# Mutating a nanobody against the BACK domain of Kelch-like ECH-associated protein 1A

The target was the BACK domain of Kelch-like ECH-associated protein 1A from Danio rerio.

Target sequence: KNLEPSNVIGISRFAEEIGCTDLHLRTREYINTHFNEVTKEEEFFSLSHCQLLELISQDSLKVLCESEVYKACIDWVRWDAESRAQYFHALLNAVHIYALP

Starting nanobody, numbered sequentially along the chain: EVQLVESGGGLVQAGGSLRLSCAASGSISSIFAVGWYRQAPGKQRVVVASIISGGTIFYSNSVKGRFTISRDNAKNTVYLQMNSLKPEDTAVYYCWLFLYSGRDYWGQGTQVTVSS

Modelled complex:
Amino acid sequence: KNLEPSNVIGISRFAEEIGCTDLHLRTREYINTHFNEVTKEEEFFSLSHCQLLELISQDSLKVLCESEVYKACIDWVRWDAESRAQYFHALLNAVHIYALP
Amino acid sequence: EVQLVESGGGLVQAGGSLRLSCAASGSISSIFAVGWYRQAPGKQRVVVASIISGGTIFYSNSVKGRFTISRDNAKNTVYLQMNSLKPEDTAVYYCWLFLYSGRDYWGQGTQVTVSS
């Protein structure tokens, strides 16, 4: 109901799971608007690499500066570099698709 | 402004070895990752090996066990030791540096040719 940076990722996953398209779209819009805040929250750092790839591959992120998306990916990798560094190049490739002329 | 200069490429027979060097100069700020990409004729440029912040090393599956990446921070130089070379390793090899800002830099490339 009340979207906040700390809960929006969880609510988005729940909305997708139950097929509530309107709520899912609202959470995506919130994430795009509050991207810098959302990517500082514990739930962001709990994402799997697949979930992060899905998040950064959304069409709605095209309105954000790519440096913000790159920085979120860097921070995510640094959170657990030993296990996450293997995914860095896949994440980087996903962001490059948005940056291509 | 950062400049990257590769060296060490050349022609070598299959089974042989080469060592590539990449010297970085200029206004180098916080480096998140440094490494090597390669581009074979008619193909996309793909990652070969990298050193990511904290010292974690990544190798593509095609080079694991044969290539070793290392760096000398005192000389701002990164190396790629390439052993057991195969004709499939023939490519232009590019040094790559990625900053915490999200900006990357590329060298001009060095040709590696592995004859059968």

Every structure and every effect on binding described here came from computation, and none was measured.

## Design 1: Ser53Val and Asp104Ile

Ser53Val in the binder's CDR2 loop and Asp104Ile in CDR3 were together predicted to impair binding severely. Ser53 had only grazed target Ala81, and Asp104 had made no consistent contact. With both polar side chains turned hydrophobic, the binder could not be placed reliably on the target. The old contacts did not explain so large a loss.

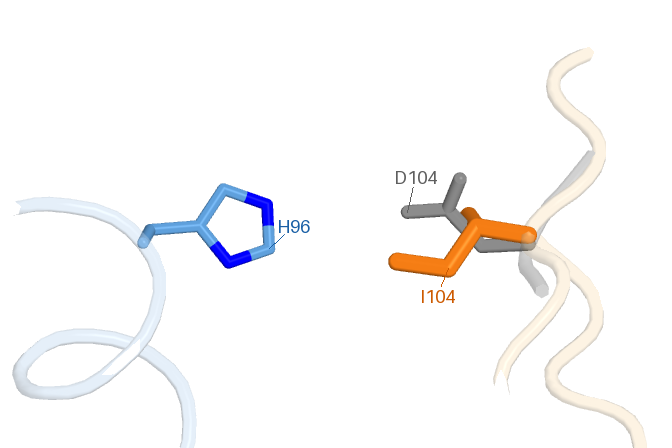
Asp104Ile near target His96, with the variant laid onto the earlier pose; the old side chain is gray, the new one orange and target residues blue. In every panel, a dashed line is a polar contact in that particular model; the text counts only contacts that most of the models share.

## Design 2: Ala33Leu and Phe58Met

The design with Ala33Leu in CDR1 and Phe58Met in CDR2 ranked far lower than the start. Ala33 had brushed target Phe88, while Phe58 had rested against target His89. No dependable complex emerged. Leucine may have crowded the interface, or flexible methionine may have been a poor substitute for a flat ring beside the histidine.

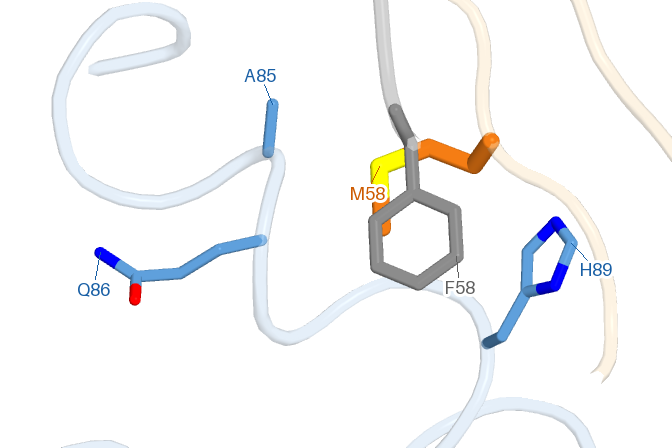
Phe58Met with target Ala85, Gln86 and His89.

## Design 3: Phe32Ile and Asp104Thr

A steep drop in rank followed Phe32Ile in CDR1 and Asp104Thr in CDR3. The Phe32 ring had lain against target Ile74, Val77, Arg78 and Phe88, a largely hydrophobic helical surface that the smaller isoleucine might not cover. The new binding geometry was uncertain, however, and losing Asp104 could have contributed despite its lack of a regular partner.

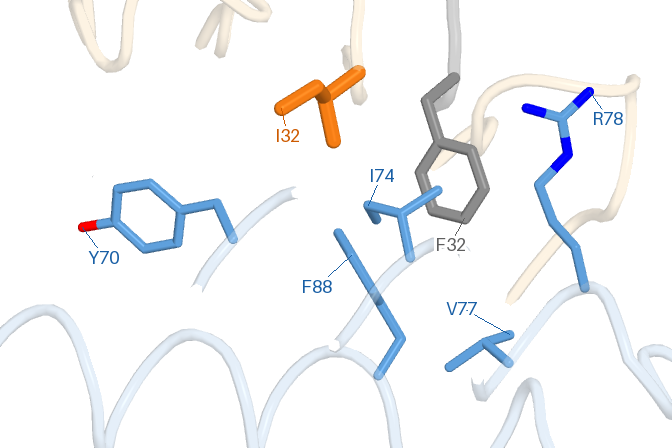
Phe32Ile among target Tyr70, Ile74, Val77, Arg78 and Phe88.

## Design 4: Ser50Lys and Leu99Tyr

Combining Ser50Lys in CDR2 with Leu99Tyr in CDR3 was predicted to impair binding greatly. Ser50 had formed a hydrogen bond to target His89, whereas Leu99 had only skimmed target Ile74. A long, charged lysine plausibly did not fit where serine had, although there was no trustworthy complex in which to check this.

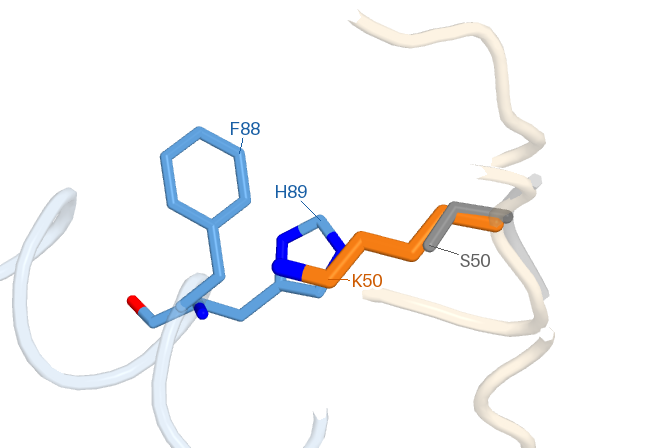
Ser50Lys, laid onto the earlier pose, beside target Phe88 and His89.

## Design 5: Thr56Phe and Tyr100Leu

With Thr56Phe in CDR2 and Tyr100Leu in CDR3, the design ranked higher than the start. Thr56 had contacted target Ala85 alone, but phenylalanine spread across Ala81, Glu82 and Ala85. Alanines leave a helix face open to a broad ring, which may explain the gain. Leu100 kept tyrosine's contact with target Arg78 and lost that with Ile74. Both mutations were carried forward in the best design so far.

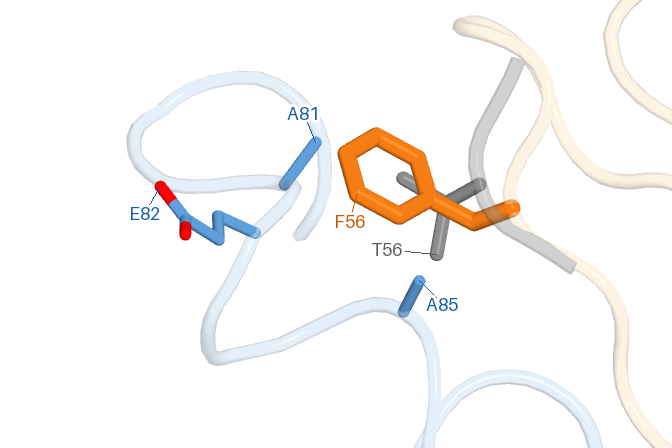
Thr56Phe with target Ala81, Glu82 and Ala85.

## Design 6: Phe32Leu and Ile52Lys

Phe32Leu and the CDR2 mutation Ile52Lys ranked far lower than the best design so far. Both original side chains had leaned on target Phe88, with Ile52 also reaching Ala85. The variant had no convincing placement. Removing a ring and adding a charge could each have disturbed this nonpolar cluster.

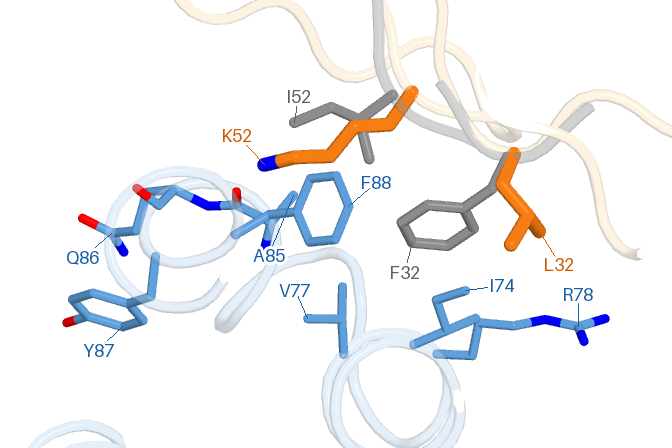
Phe32Leu and Ile52Lys, laid onto the earlier pose, with target residues including Ile74, Val77, Arg78, Ala85 and Phe88.

## Design 7: Ala33Tyr and Phe56Asn

Ala33Tyr with Phe56Asn was predicted to impair binding. Tyr33 pressed against target Ala85 and Phe88, while Asn56 retained only Ala81. The binder shifted and gained contacts with target Arg78, Ala81 and Gln86. Meanwhile, target His89 lost its hydrogen bonds to binder Tyr37 and Ser50 and its packing against binder Val47. The new contacts apparently did not repay those given up.

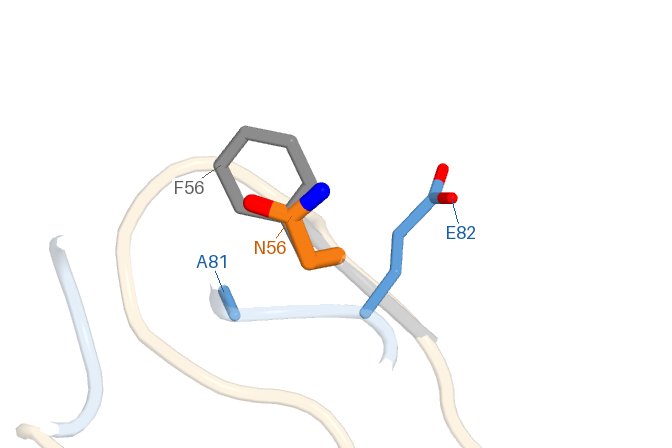
Phe56Asn with target Ala81 and Glu82, the old binder laid onto the new pose.

## Design 8: Phe56Leu and Leu99Tyr

The pairing of Phe56Leu and Leu99Tyr ranked much lower. Leu56 still met target Ala81 and Ala85 but no longer Glu82, and Tyr99 lost leucine's faint contact with target Ile74. These modest differences hardly accounted for the fall. Both designs containing Leu99Tyr fared very poorly, but neither isolated its effect.

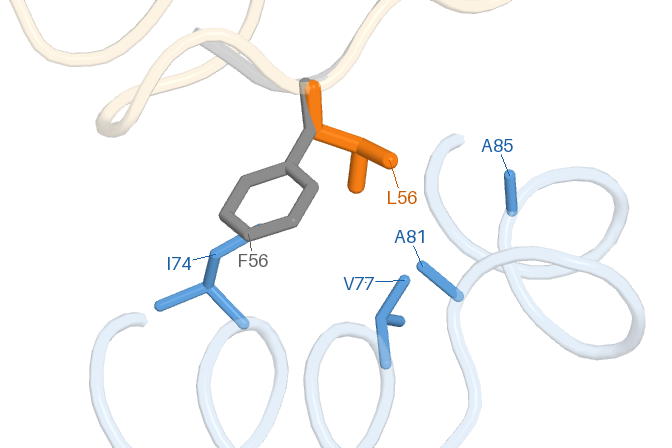
Phe56Leu with target Ile74, Val77, Ala81 and Ala85, the old binder laid onto the new pose.

## Design 9: Phe56Ile and Phe98Tyr

Phe56Ile and the CDR3 mutation Phe98Tyr were predicted to impair binding sharply. Phe98 had nestled among target Tyr70, Ile74, Phe88 and Leu92, where an added hydroxyl might be costly to bury. Isoleucine also removed the ring lying over target Ala81, Glu82 and Ala85. The modelled complex was too uncertain to show new contacts.

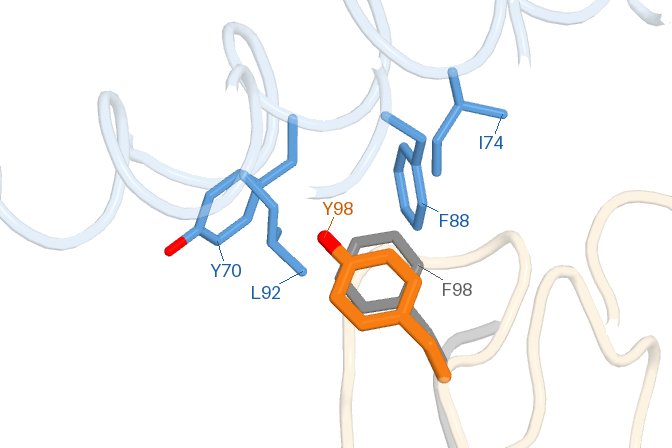
Phe98Tyr among target Tyr70, Ile74, Phe88 and Leu92.

## Design 10: Trp96Ser and Asp104Tyr

Two CDR3 mutations, Trp96Ser and Asp104Tyr, gave a design that ranked far lower. Trp96 had covered target His89 and Leu92, which a small serine probably could not do, and no reliable arrangement was found. Asp104 had no stable target partner, yet every design replacing it had dropped steeply, so an indirect role remained possible.

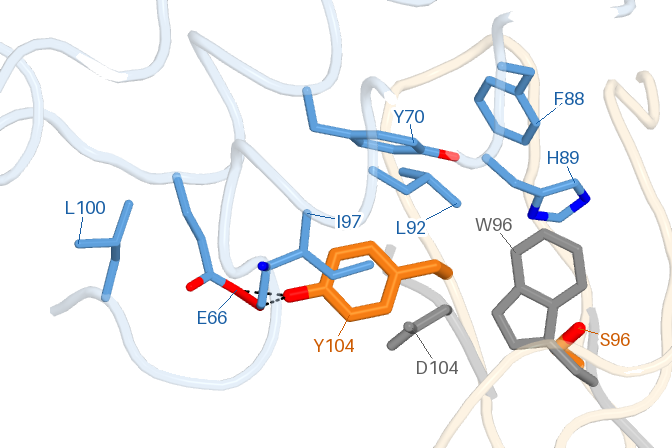
Trp96Ser and Asp104Tyr with target residues including Tyr70, Phe88, His89 and Leu92.

## Design 11: Ser50Leu and Ile52Thr

Predicted binding was greatly impaired by Ser50Leu with Ile52Thr. The binder sat differently on the target, with both new side chains against target Phe88. Leucine could not reproduce serine's hydrogen bond to target His89, and Thr52 lacked isoleucine's contact with target Ala85. The original pair may have helped set the binder's orientation.

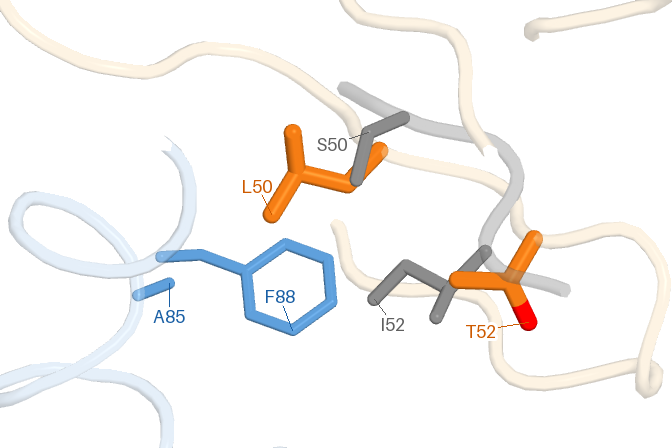
Ser50Leu and Ile52Thr with target Ala85 and Phe88, the old binder laid onto the new pose.

## Design 12: Phe98Leu and Leu100Asp

Phe98Leu together with Leu100Asp was predicted to improve binding. Where Leu100 had simply rested against target Arg78, the negatively charged Asp100 formed a salt bridge, and binder Ser53 gained a hydrogen bond to the same arginine. Leu98 kept target Ile74 and Phe88 but gave up Tyr70 and Leu92. Binder Tyr37 also let go of target His89, and binder Ile52 of target Ala85.

The polar contacts around Arg78 plausibly outweighed these losses, though neither mutation was tested alone. Both were carried forward, joining Phe56 in the best design so far.

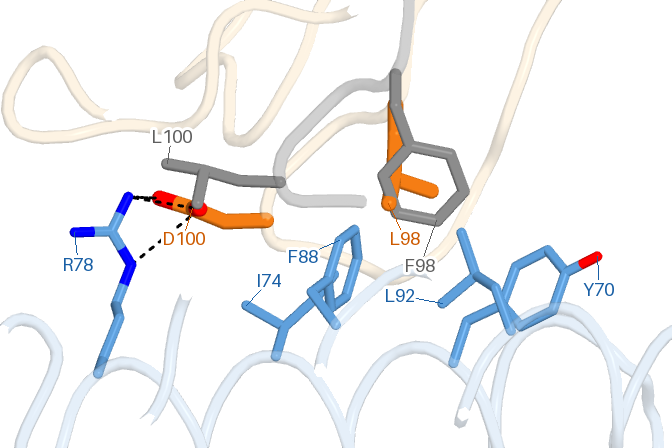
Phe98Leu and Leu100Asp with target Tyr70, Ile74, Arg78, Phe88 and Leu92.

## Design 13: Phe32Lys and Gly102Pro

With Phe32Lys and the CDR3 mutation Gly102Pro, the design ranked far lower than the best design so far. The binder adopted another orientation. Lys32 left phenylalanine's hydrophobic patch for a salt bridge with target Glu66, a hydrogen bond to the Val95 backbone and contact with His96. Pro102 grazed target Asn93 and His96, whereas glycine had skirted Ser67, Tyr70, Lys71 and Ile74. A new salt bridge was thus no guarantee of a better design.

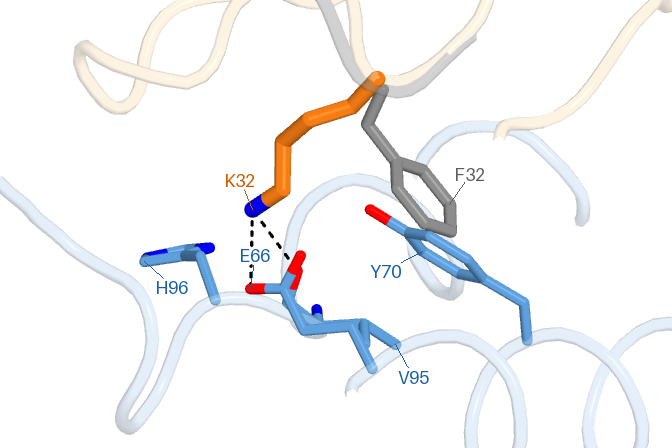
Phe32Lys with target Glu66, Tyr70, Val95 and His96, the old binder laid onto the new pose.

## Design 14: Phe32Gln and Gly102Met

Phe32Gln plus Gly102Met was predicted to impair binding heavily. Gln32 touched target Ile74 and hydrogen-bonded to Arg78, but lacked the ring's contacts with Val77 and Phe88. Met102 settled against target Ser67 and Tyr70. Despite further gains elsewhere, binder Leu98 lost target Ile74 and Phe88, and binder Phe56 lost Ala85. This suggested that central hydrophobic packing mattered more than the added contacts.

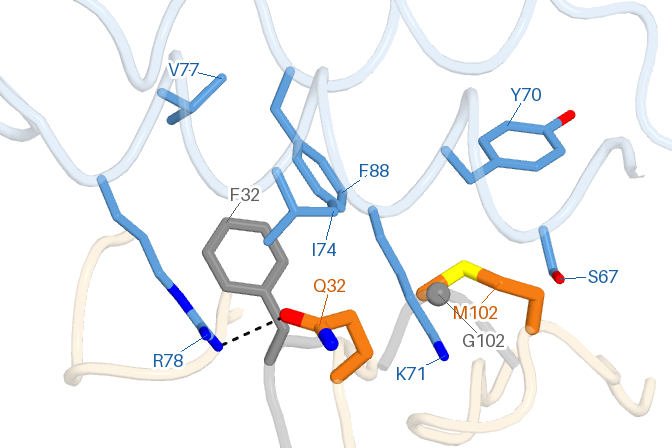
Phe32Gln and Gly102Met with target residues including Ser67, Tyr70, Ile74, Val77, Arg78 and Phe88.

## Design 15: Phe56Ala and Leu99Arg

The design carrying Phe56Ala and Leu99Arg ranked lower. Ala56 scarcely reached target Ala85 and left Ala81 and Glu82 uncovered. Arg99, like leucine before it, made only glancing contact with target Ile74, so the missing ring seemed the likelier cause.

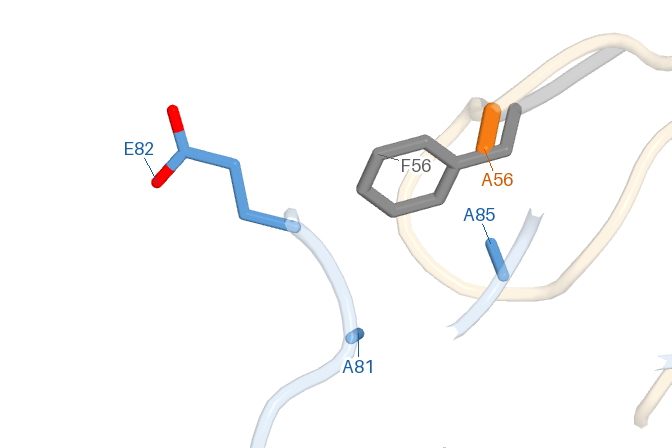
Phe56Ala beside target Ala81, Glu82 and Ala85.

## Design 16: Leu98Ala and Asp100Glu

Leu98Ala and Asp100Glu were jointly predicted to impair binding. Glu100 preserved the salt bridge with target Arg78 and also lay against it, but Ala98 lost target Ile74 and Phe88 and merely brushed Tyr70. Although some contacts appeared elsewhere, binder Ser53 lost its hydrogen bond, and binder Phe56 left target Ala81 and Glu82 while gaining Gln86. Either an underfilled position 98 or the longer acid could have been responsible.

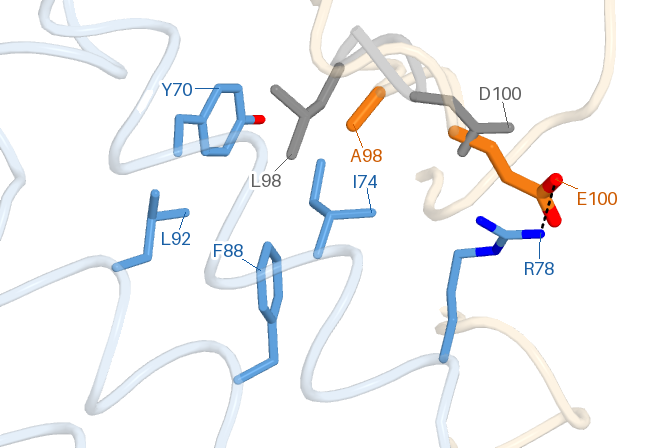
Leu98Ala and Asp100Glu with target Tyr70, Ile74, Arg78, Phe88 and Leu92.

## Design 17: Ala33Ser and Ser53Lys

Ala33Ser with Ser53Lys left predicted binding essentially unchanged, and neither was kept. Ser33 remained marginal, lightly touching target Phe88 and His89. Lys53 replaced the hydrogen bond to target Arg78 with a nearby positive charge. That would ordinarily be unfavorable, so the contacts did not explain the tolerance.

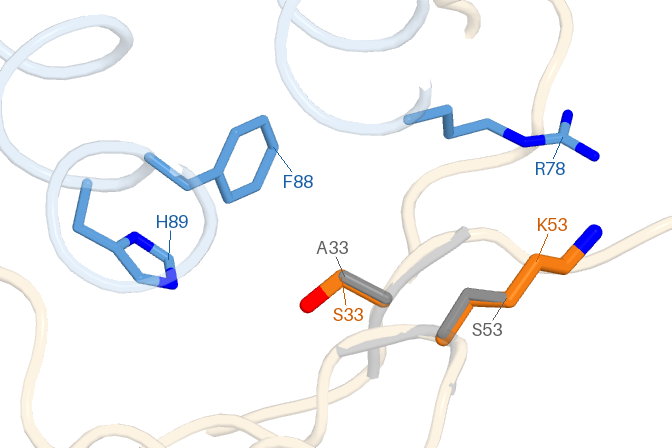
Ala33Ser and Ser53Lys with target Arg78, Phe88 and His89.

## Design 18: Leu98Tyr and Gly102Lys

Leu98Tyr combined with Gly102Lys ranked far lower, and the binder's position could not be established. Leu98 had rested on target Ile74 and Phe88, where tyrosine's hydroxyl may again have been unwelcome. Gly102 had lain close to target Lys71, so a lysine there could have added repulsion as well as bulk.

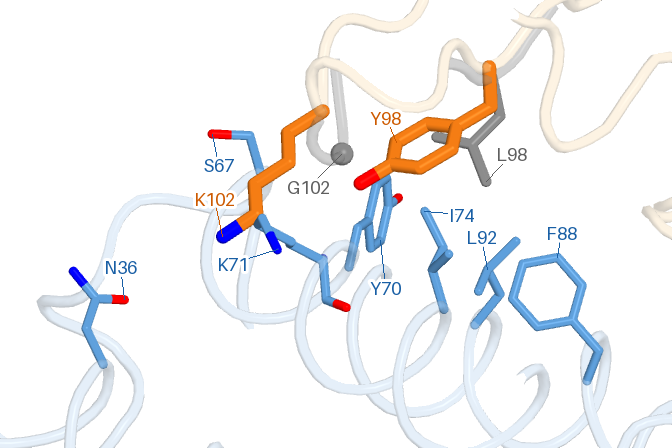
Leu98Tyr and Gly102Lys, laid onto the earlier pose, with target residues including Tyr70, Lys71, Ile74 and Phe88.

## The resulting nanobody

Design 12 was the best overall. It differed from the start by Thr56Phe, Phe98Leu and Tyr100Asp, ranked far higher, and had a confidently predicted interface.

Final sequence: EVQLVESGGGLVQAGGSLRLSCAASGSISSIFAVGWYRQAPGKQRVVVASIISGGFIFYSNSVKGRFTISRDNAKNTVYLQMNSLKPEDTAVYYCWLLLDSGRDYWGQGTQVTVSS

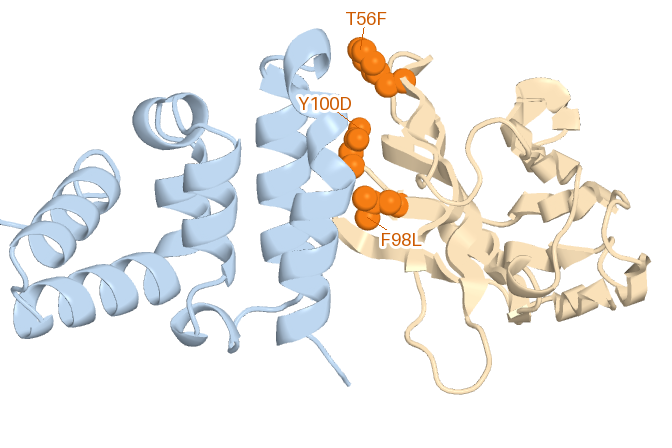
The whole final complex, with the target pale blue, the binder pale orange and side chains that differ from the start as orange spheres.

## What this target wants from a binder

Because mutations came in pairs, the preferences of single positions remained inferences. The predictions favored hydrophobic cover for target Ile74, Val77 and Phe88, supplied by binder Phe32, Ile52 and Leu98. They also favored an aromatic ring at binder position 56 across target Ala81, Glu82 and Ala85, and a short acid at position 100 facing target Arg78. Around target His89, the best design retained a small hydrogen-bonding Ser50 and packing from Val47, Phe58 and Trp96, the last also reaching target Leu92.

The predictions argued against replacing binder Phe32 or Phe56, shrinking Trp96, adding bulk at position 50, making position 52 polar, or putting alanine or tyrosine at position 98. Changes at binder positions 99, 102 and 104 appeared only in lower-ranked designs, as did new contacts obtained by repositioning the binder.